A site that mixes exposed hydrophobic side chains with many carboxylates poses a chemical problem: a binder has to cover the nonpolar surface without stranding charges away from water. The UPF0473 protein CLI_2624 of Clostridium botulinum presents such a site, approached here with an 86-residue helical minibinder. All structures and outcomes below are computed predictions rather than measurements.

Target sequence: MDNNVDTITLTDEEGKETEFEVITKLDIEDKEYVVVVPKNEEVDEAIALRIDNNDNGEEVLVPVEEDEEFNMVAEAYELLFSEE

Starting binder: SESERRAERLLREMIELIKEMLRELRRGNLEEGRRLMREIRRVFEELMRMDISPSLRRRVRRTYLLALIKAGQEAQRAIERRMQNQ

This is the structural model for those sequences.
Amino acid sequence: MDNNVDTITLTDEEGKETEFEVITKLDIEDKEYVVVVPKNEEVDEAIALRIDNNDNGEEVLVPVEEDEEFNMVAEAYELLFSEE
Amino acid sequence: SESERRAERLLREMIELIKEMLRELRRGNLEEGRRLMREIRRVFEELMRMDISPSLRRRVRRTYLLALIKAGQEAQRAIERRMQNQ
């Protein structure tokens, strides 16, 4: 029961539920991020999400749409190609 | 607009570069993969400097993030194979 694969389900505005695979979790200072891709094979997108807490202490997933915040997530992956 | 049309062409070009990069990385061609990733980054940066709709900007960001994820995964696999062979 507690041994879930890193999978989340998101609901769009039409009520359709789509499962996403969590590719990476990032802890940057006091913020948590997940990067997800749809489990469907025909997807050309990846989504960066921040884990926030609402006023009730419930976790909510907020898409990362600010350029500075997006660059933080992108920088994490560019380190794999960096050599000095 | 002309700006939007140019951005859509650049996004299509970026997508094709991503496909080529992934093919090269899967073949173990790390140097060519890294060169292609640098080209993809230049196109991404050009797109993000353009005056385009929020919807198009969002798609560009998400497409680029997918490229980074896939490139990292394929590069890691290639590195691991080389370490095992040494």
């Amino acid at each position: 029961m507690d041994n879930n694969v890193d999978t989340i389900t998101l609901t769009d505005e039409e009520g359709k539920e789509t499962e996403f695979e969590v590719i990476t979790k990032l802890d940057i200072e006091d913020k948590e991020y997940v990067v997800v891709v749809p489990k469907n094979e025909e997807v050309d997108e990846a989504i960066a999400l921040r884990i926030d807490n609402n006023d009730n202490g419930e976790e909510v997933l907020v898409p990362v749409e600010e350029d500075e915040e997006f660059n933080m997530v992108a920088e994490a992956y560019e380190l794999l190609f960096s050599e000095e | 607009s002309e700006s939007e049309r140019r951005a859509e062409r650049l996004l299509r070009e970026m997508i094709e570069l991503i496909k080529e990069m992934l093919r090269e990385l899967r073949r173990g061609n790390l140097e060519e993969g890294r060169r292609l990733m640098r080209e993809i980054r230049r196109v991404f940066e050009e797109l993000m400097r353009m005056d385009i709709s929020p919807s198009l900007r969002r798609r560009v960001r998400r497409t680029y993030l997918l490229a980074l994820i896939k490139a990292g995964q394929e590069a890691q696999r290639a590195i691991e194979r080389r370490m095992q062979n040494q």

Each design mutates the parent sequence, meaning the best binder so far. Residues belong to the binder unless marked as the target's.

Design 1 is T63K+L65V, in helix 3. T63 grazes target D44, while L65 nestles among target V35, A46, I47, A48 and F70. Set against the parent sequence, its predicted binding is far inferior. No reliable pose emerges; valine may be too short for the pocket, although T63K could contribute.

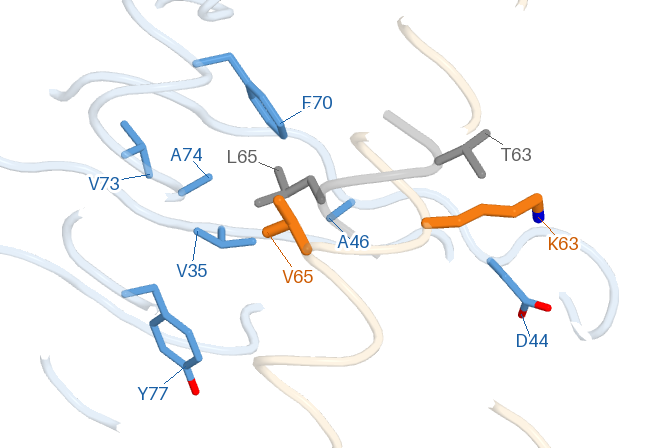
L65V and T63K near target V35, D44, A46 and F70, with old side chains gray, new ones orange and target residues blue. Each close-up shows one of several predicted models, with close polar atoms joined by dashes; the discussion ignores those that don't recur across predictions.

Design 2 is R61L+I69D. R61 pairs with target D67, hydrogen-bonds to the target E65 backbone and rests on target F70; I69 meets target I23, V35 and Y77. The predicted effect is much weaker binding, without a dependable pose. Losing a salt bridge and burying a carboxylate are both plausible causes.

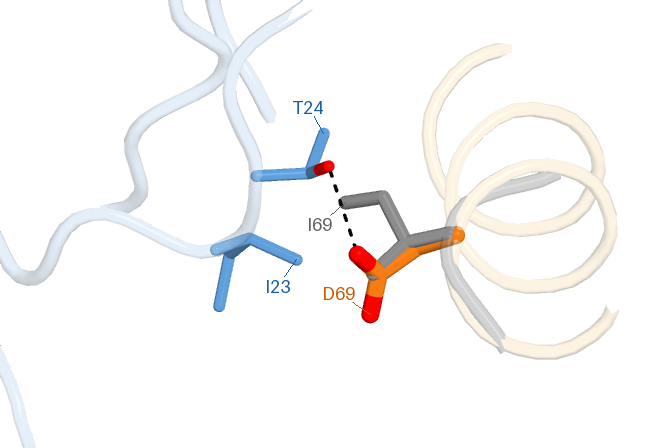
I69D near target I23 and T24, with the old binder superposed on the new pose.

Design 3 is R34H+R41K, in helix 2. R34 has no lasting partner, and R41 pairs with target E78. These mutations are expected to raise affinity greatly and are carried forward. H34 lies against target F81 and hydrogen-bonds to its backbone, L25 and M37 also close on that residue, and K41 adds packing to the retained salt bridge. Enclosing the aromatic ring probably helps, although neither mutation is tested alone.

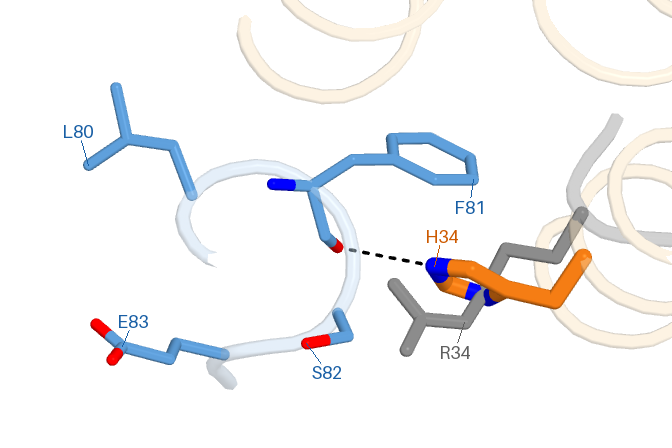
R34H near target L80, F81 and S82.

Design 4 is Y64F+G72L. Y64 hydrogen-bonds to target E78, and G72 skims target F81. This binder is a weaker predicted hit than the parent sequence. L72 reaches target L80 and E84, but F64 only brushes target F70 and A74, suggesting that the lost hydroxyl matters.

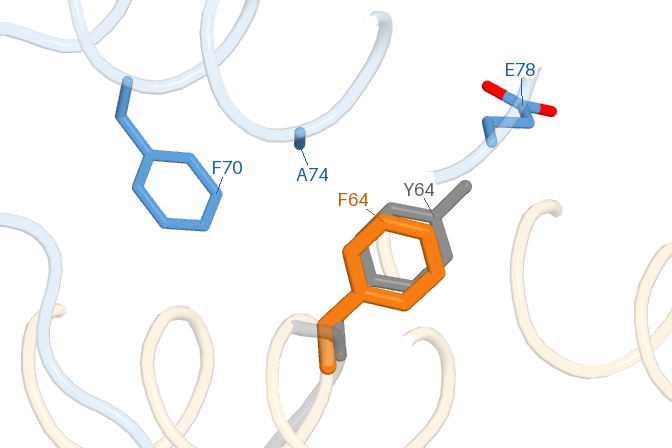
Y64F near target F70, A74 and E78.

Design 5 is A71G+R82N. A71 rests on target F81, whereas R82 has no regular partner. Carrying both mutations, the binder forms a weaker modelled interaction. G71 scarcely reaches the ring, N82 stays unengaged and H34 loses its hydrogen bond, so a looser hold on target F81 may contribute.

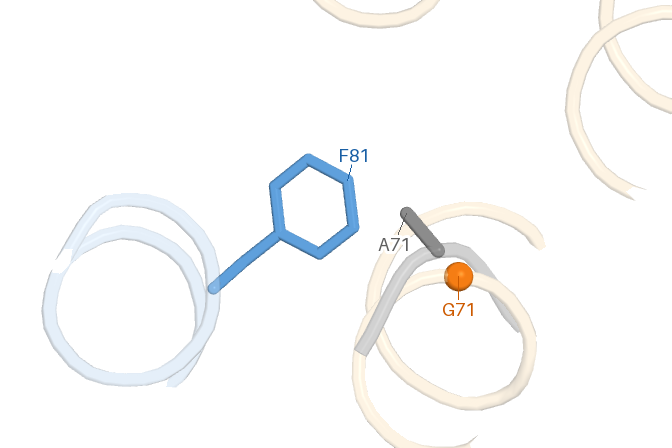
A71G beside target F81.

Design 6 is H34R+M48R. H34 holds target F81, and M48 grazes target D67. Compared with the parent sequence, its computed binding is far inferior. R48 gains salt bridges to target D67 and E68, but R34, L25 and M37 all leave target F81. The new ion pairs apparently cannot replace that cluster.

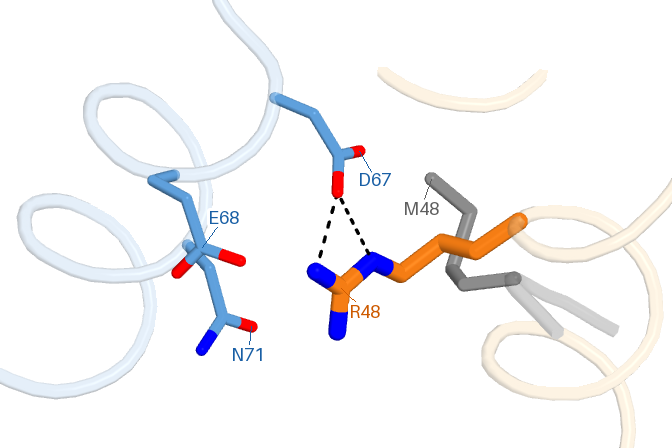
M48R near target D67, E68 and N71.

Design 7 is L65W+L68D. L65 fills the pocket around target V35 and F70, and L68 covers target A74, Y77 and E78. Binding is predicted to become neither stronger nor weaker, so the parent sequence stays. W65 remains in the pocket, D68 disengages and the pose shifts. New packing of I15, I18 and K19 on target V43 may offset the losses.

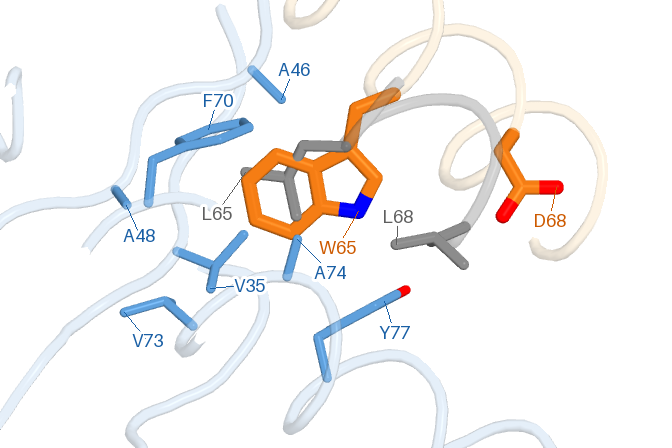
L65W and L68D near target V35, F70, A74 and Y77.

Design 8 is H34W+M37F+K41R+L65V. H34 and M37 contact target F81, K41 pairs with target E78, and L65 occupies its pocket. The mutations are expected to lower affinity sharply. No trustworthy pose results, as in the earlier L65V design, casting suspicion on valine without isolating it.

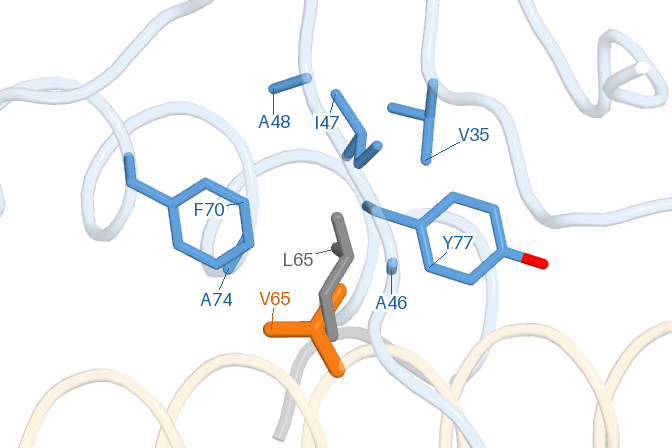
L65V near target V35, A46, I47, A48 and F70.

Design 9 is L66G+Q73E. L66 lies along the target loop D44, E45 and A46, while Q73 has no stable contact. The binder is a comparable predicted hit and is not retained. G66 only skims the loop and packing on target F81 diminishes, perhaps balanced by I18 and K19 reaching target V43.

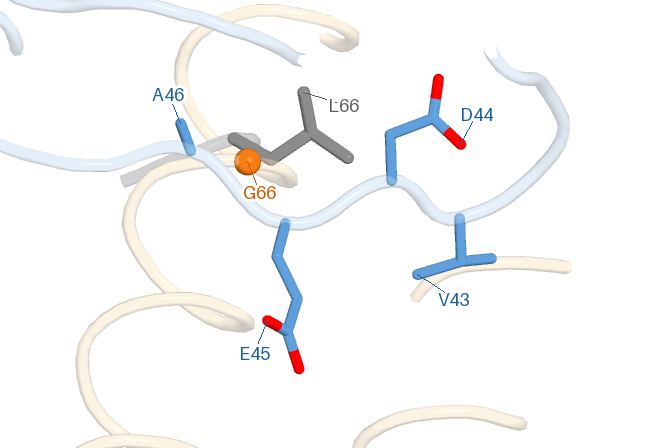
L66G beside target V43, D44, E45 and A46.

Design 10 is F44S+M48H+R61L+R62Y. F44 and R61 flank target F70, R61 also pairs with target E65 and D67, M48 grazes target D67, and R62 lines target E45 to I47. With these mutations, the modelled interaction is far weaker and lacks a reliable pose. Uncovering target F70 while removing salt bridges could explain this.

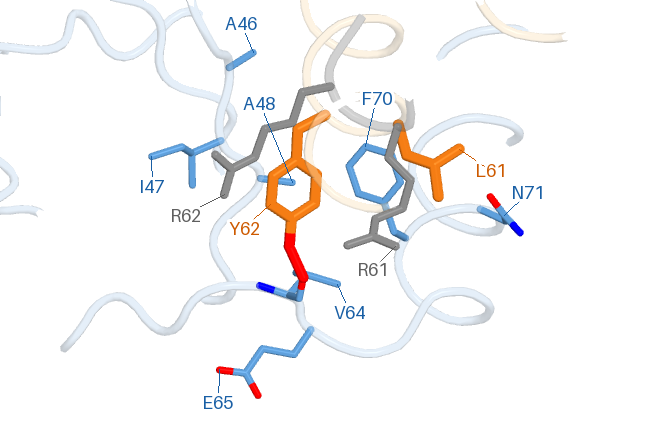
R62Y and R61L near target A46, I47, E65 and F70.

Design 11 is H34Y+I69M. H34 engages target F81, and I69 meets target I23, V35 and Y77. Set against the parent sequence, its predicted binding is inferior. M69 trades target V35 for V37, while Y34 hardly reaches target F81 and L25 and M37 withdraw from it. Tyrosine may fit that cluster less well than histidine.

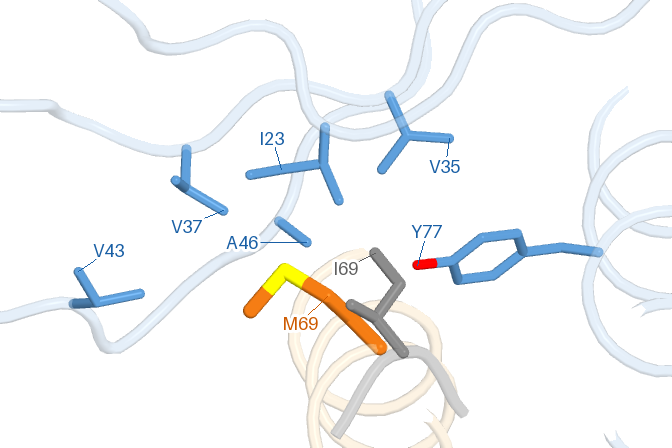
I69M near target I23, V35, V37 and Y77.

Design 12 is R62N+L66Y, replacing two residues that line target D44 to I47. The expected effect is essentially unchanged binding, and the parent sequence stands. Y66 lies on target D44 and E45, and N62 keeps the main-chain hydrogen bond to target A46. That bond needs no particular side chain, which may explain the tolerance.

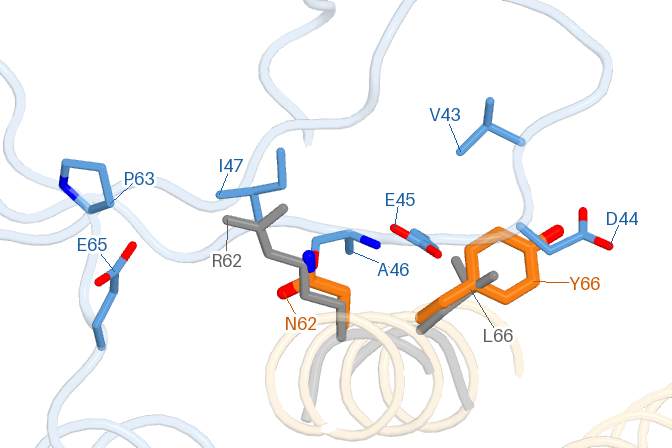
R62N and L66Y beside target D44, E45, A46 and I47.

Design 13 is A71I+G72N. A71 rests on target F81, which G72 only brushes. The mutations are expected to leave affinity intact and are not adopted. I71, L25 and H34 disengage, but N72 now contacts the ring, possibly compensating.

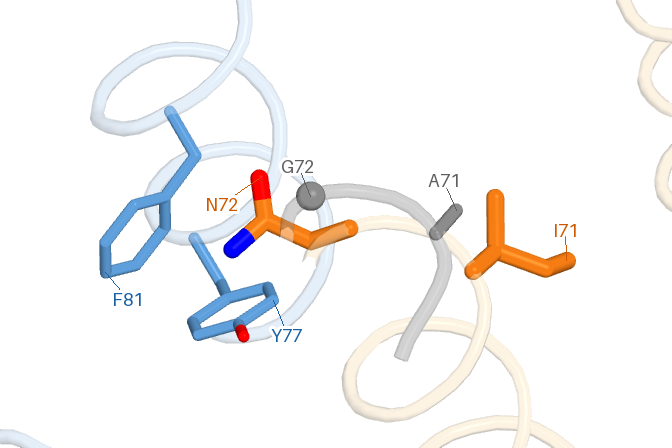
G72N and A71I near target Y77 and F81.

Design 14 is R61N+I69F. R61 pairs with target E65 and D67, and I69 sits against target I23, V35 and Y77. This binder is a weaker predicted hit. N61 keeps only target F70, while F69 meets target I23, V37 and V43. The lost charge, the added bulk or both may be responsible.

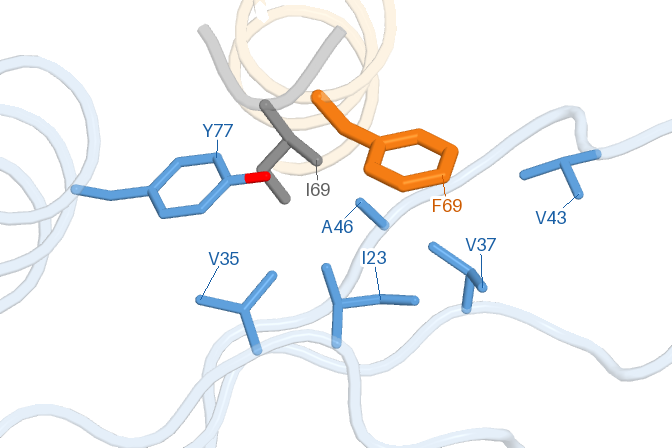
I69F near target I23, V37, V43 and Y77.

Design 15 is T63S+L66G+A71G+I79K. T63 grazes and L66 lines the target D44 loop, A71 contacts target F81, and I79 skims target E84. Carrying these mutations, the binder forms a slightly stronger modelled interaction and becomes the parent sequence. S63, G66 and G71 make only light contacts, whereas K79 settles against target E84. A cation beside that carboxylate may help, but its share is unresolved.

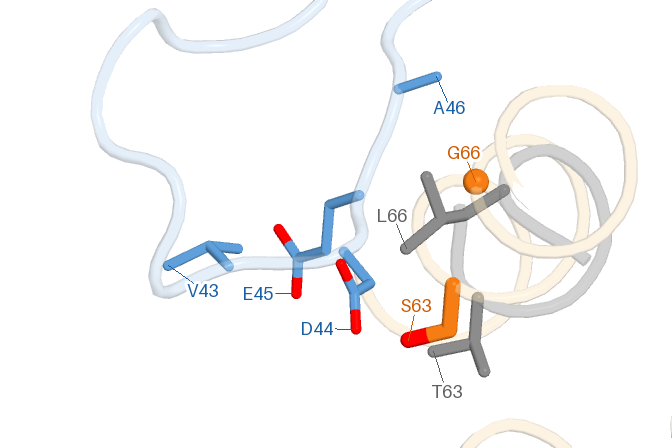
L66G and T63S beside target D44, E45 and A46.

Design 16 is H34R+K41R+G66A+Q84E. H34 contacts target F81, K41 pairs with target E78, G66 skims the target D44 loop, and Q84 has no steady partner. Against the new parent sequence, its computed binding is inferior. Both arginines preserve the old contacts and A66 meets target E45. The mutated sites offer little explanation, though elsewhere R58 loses a salt bridge to target E65.

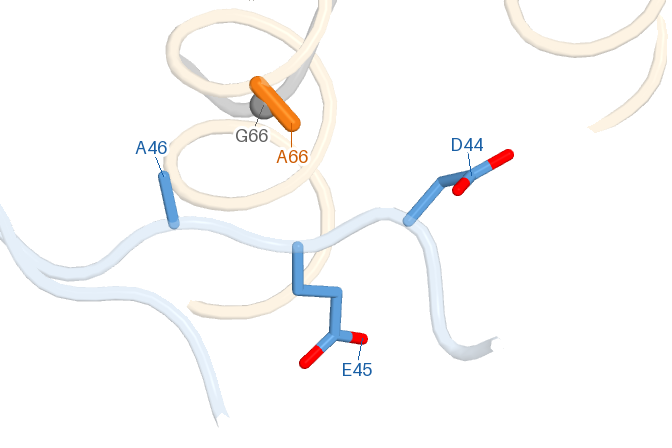
G66A beside target D44, E45 and A46.

Design 17 is H34Y+R62Y+S63Y+L65F. H34 rests on target F81, R62 lines target E45 to I47, S63 brushes target D44 and E45, and L65 fills its pocket. The predicted effect is much weaker binding. Yet all the new rings contact the target, and F65 additionally reaches target V73 and Y77. The contacts do not account for so large a loss.

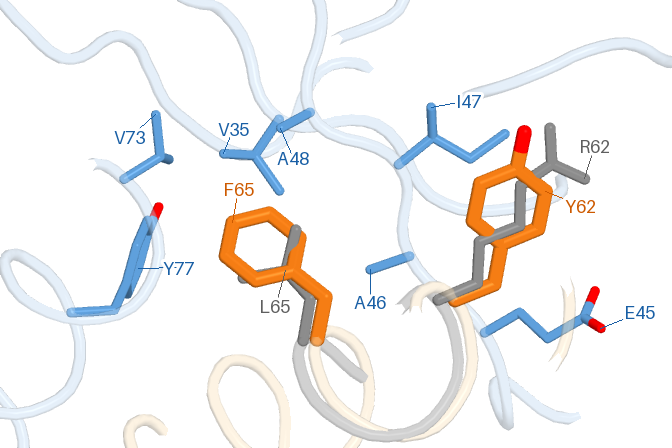
L65F and R62Y near target V35, E45, I47, V73 and Y77.

Design 18 is I69V+G72L. I69 now contacts target V35 and Y77, and G72 grazes target F81 and E84. The mutations are expected to raise affinity and are kept. V69 meets target I23 and Y77, L72 covers target Y77 and L80, L25 returns to target F81, and A75 and Q76 reach target E84. Leucine plausibly extends the hydrophobic interface, which also points to Y64F as the liability in design 4, although the backgrounds differ.

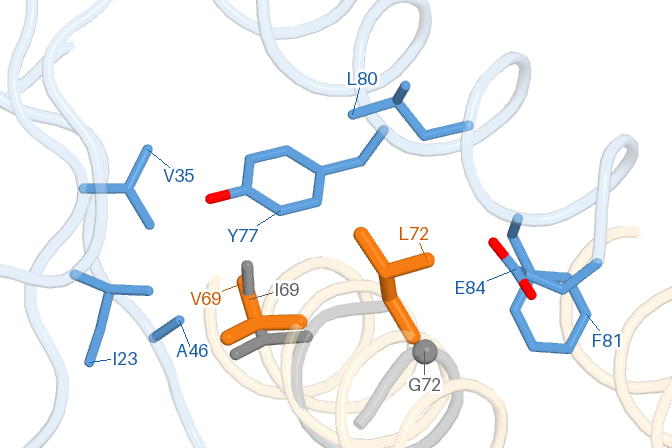
I69V and G72L near target I23, Y77, L80 and F81.

Design 18 is the best overall, with a confidently modelled interface and far better predicted binding than the start. It carries R34H+R41K+T63S+L66G+I69V+A71G+G72L+I79K.

Final binder: SESERRAERLLREMIELIKEMLRELRRGNLEEGHRLMREIKRVFEELMRMDISPSLRRRVRRSYLGALVKGLQEAQRAKERRMQNQ

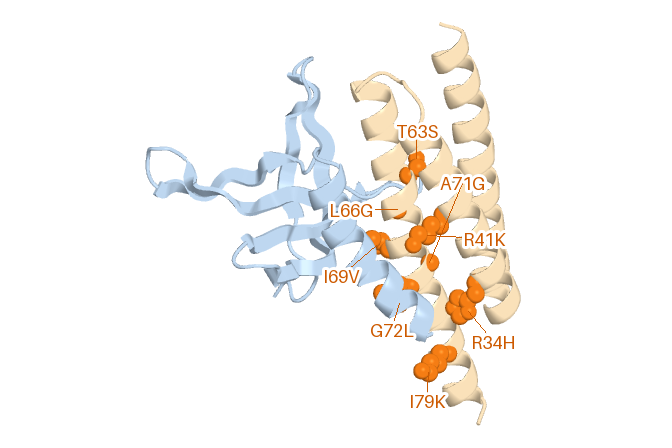
The final complex, with the target pale blue, the binder pale orange and side chains that differ from the start as orange spheres.

The predictions favor an aliphatic stripe along helix 3: L65 in the pocket between target V35 and F70, followed by L68, a compact V69 and L72 around target Y77. They also favor enclosing the target's exposed rings, with L25, H34 and M37 around target F81, and F44, R61 and Y64 around target F70. At the rim, cations answer the carboxylates: K41 pairs with target E78, which also accepts a hydrogen bond from Y64; R57, R58 and R61 engage target D67 and E65; and K70 and K79 meet target D44 and E84. Position 62 supplies a backbone hydrogen bond to target A46, while position 66 accepts side chains of very different sizes.

Because every design combines mutations, the warnings are inferences. The predictions disfavor valine at 65, an uncharged residue at 61, aspartate or larger side chains at 69, loss of the Y64 hydroxyl and replacement of H34. Extra salt bridges or aromatic bulk offer no assured gain, particularly when the packing around target F81 is lost in exchange.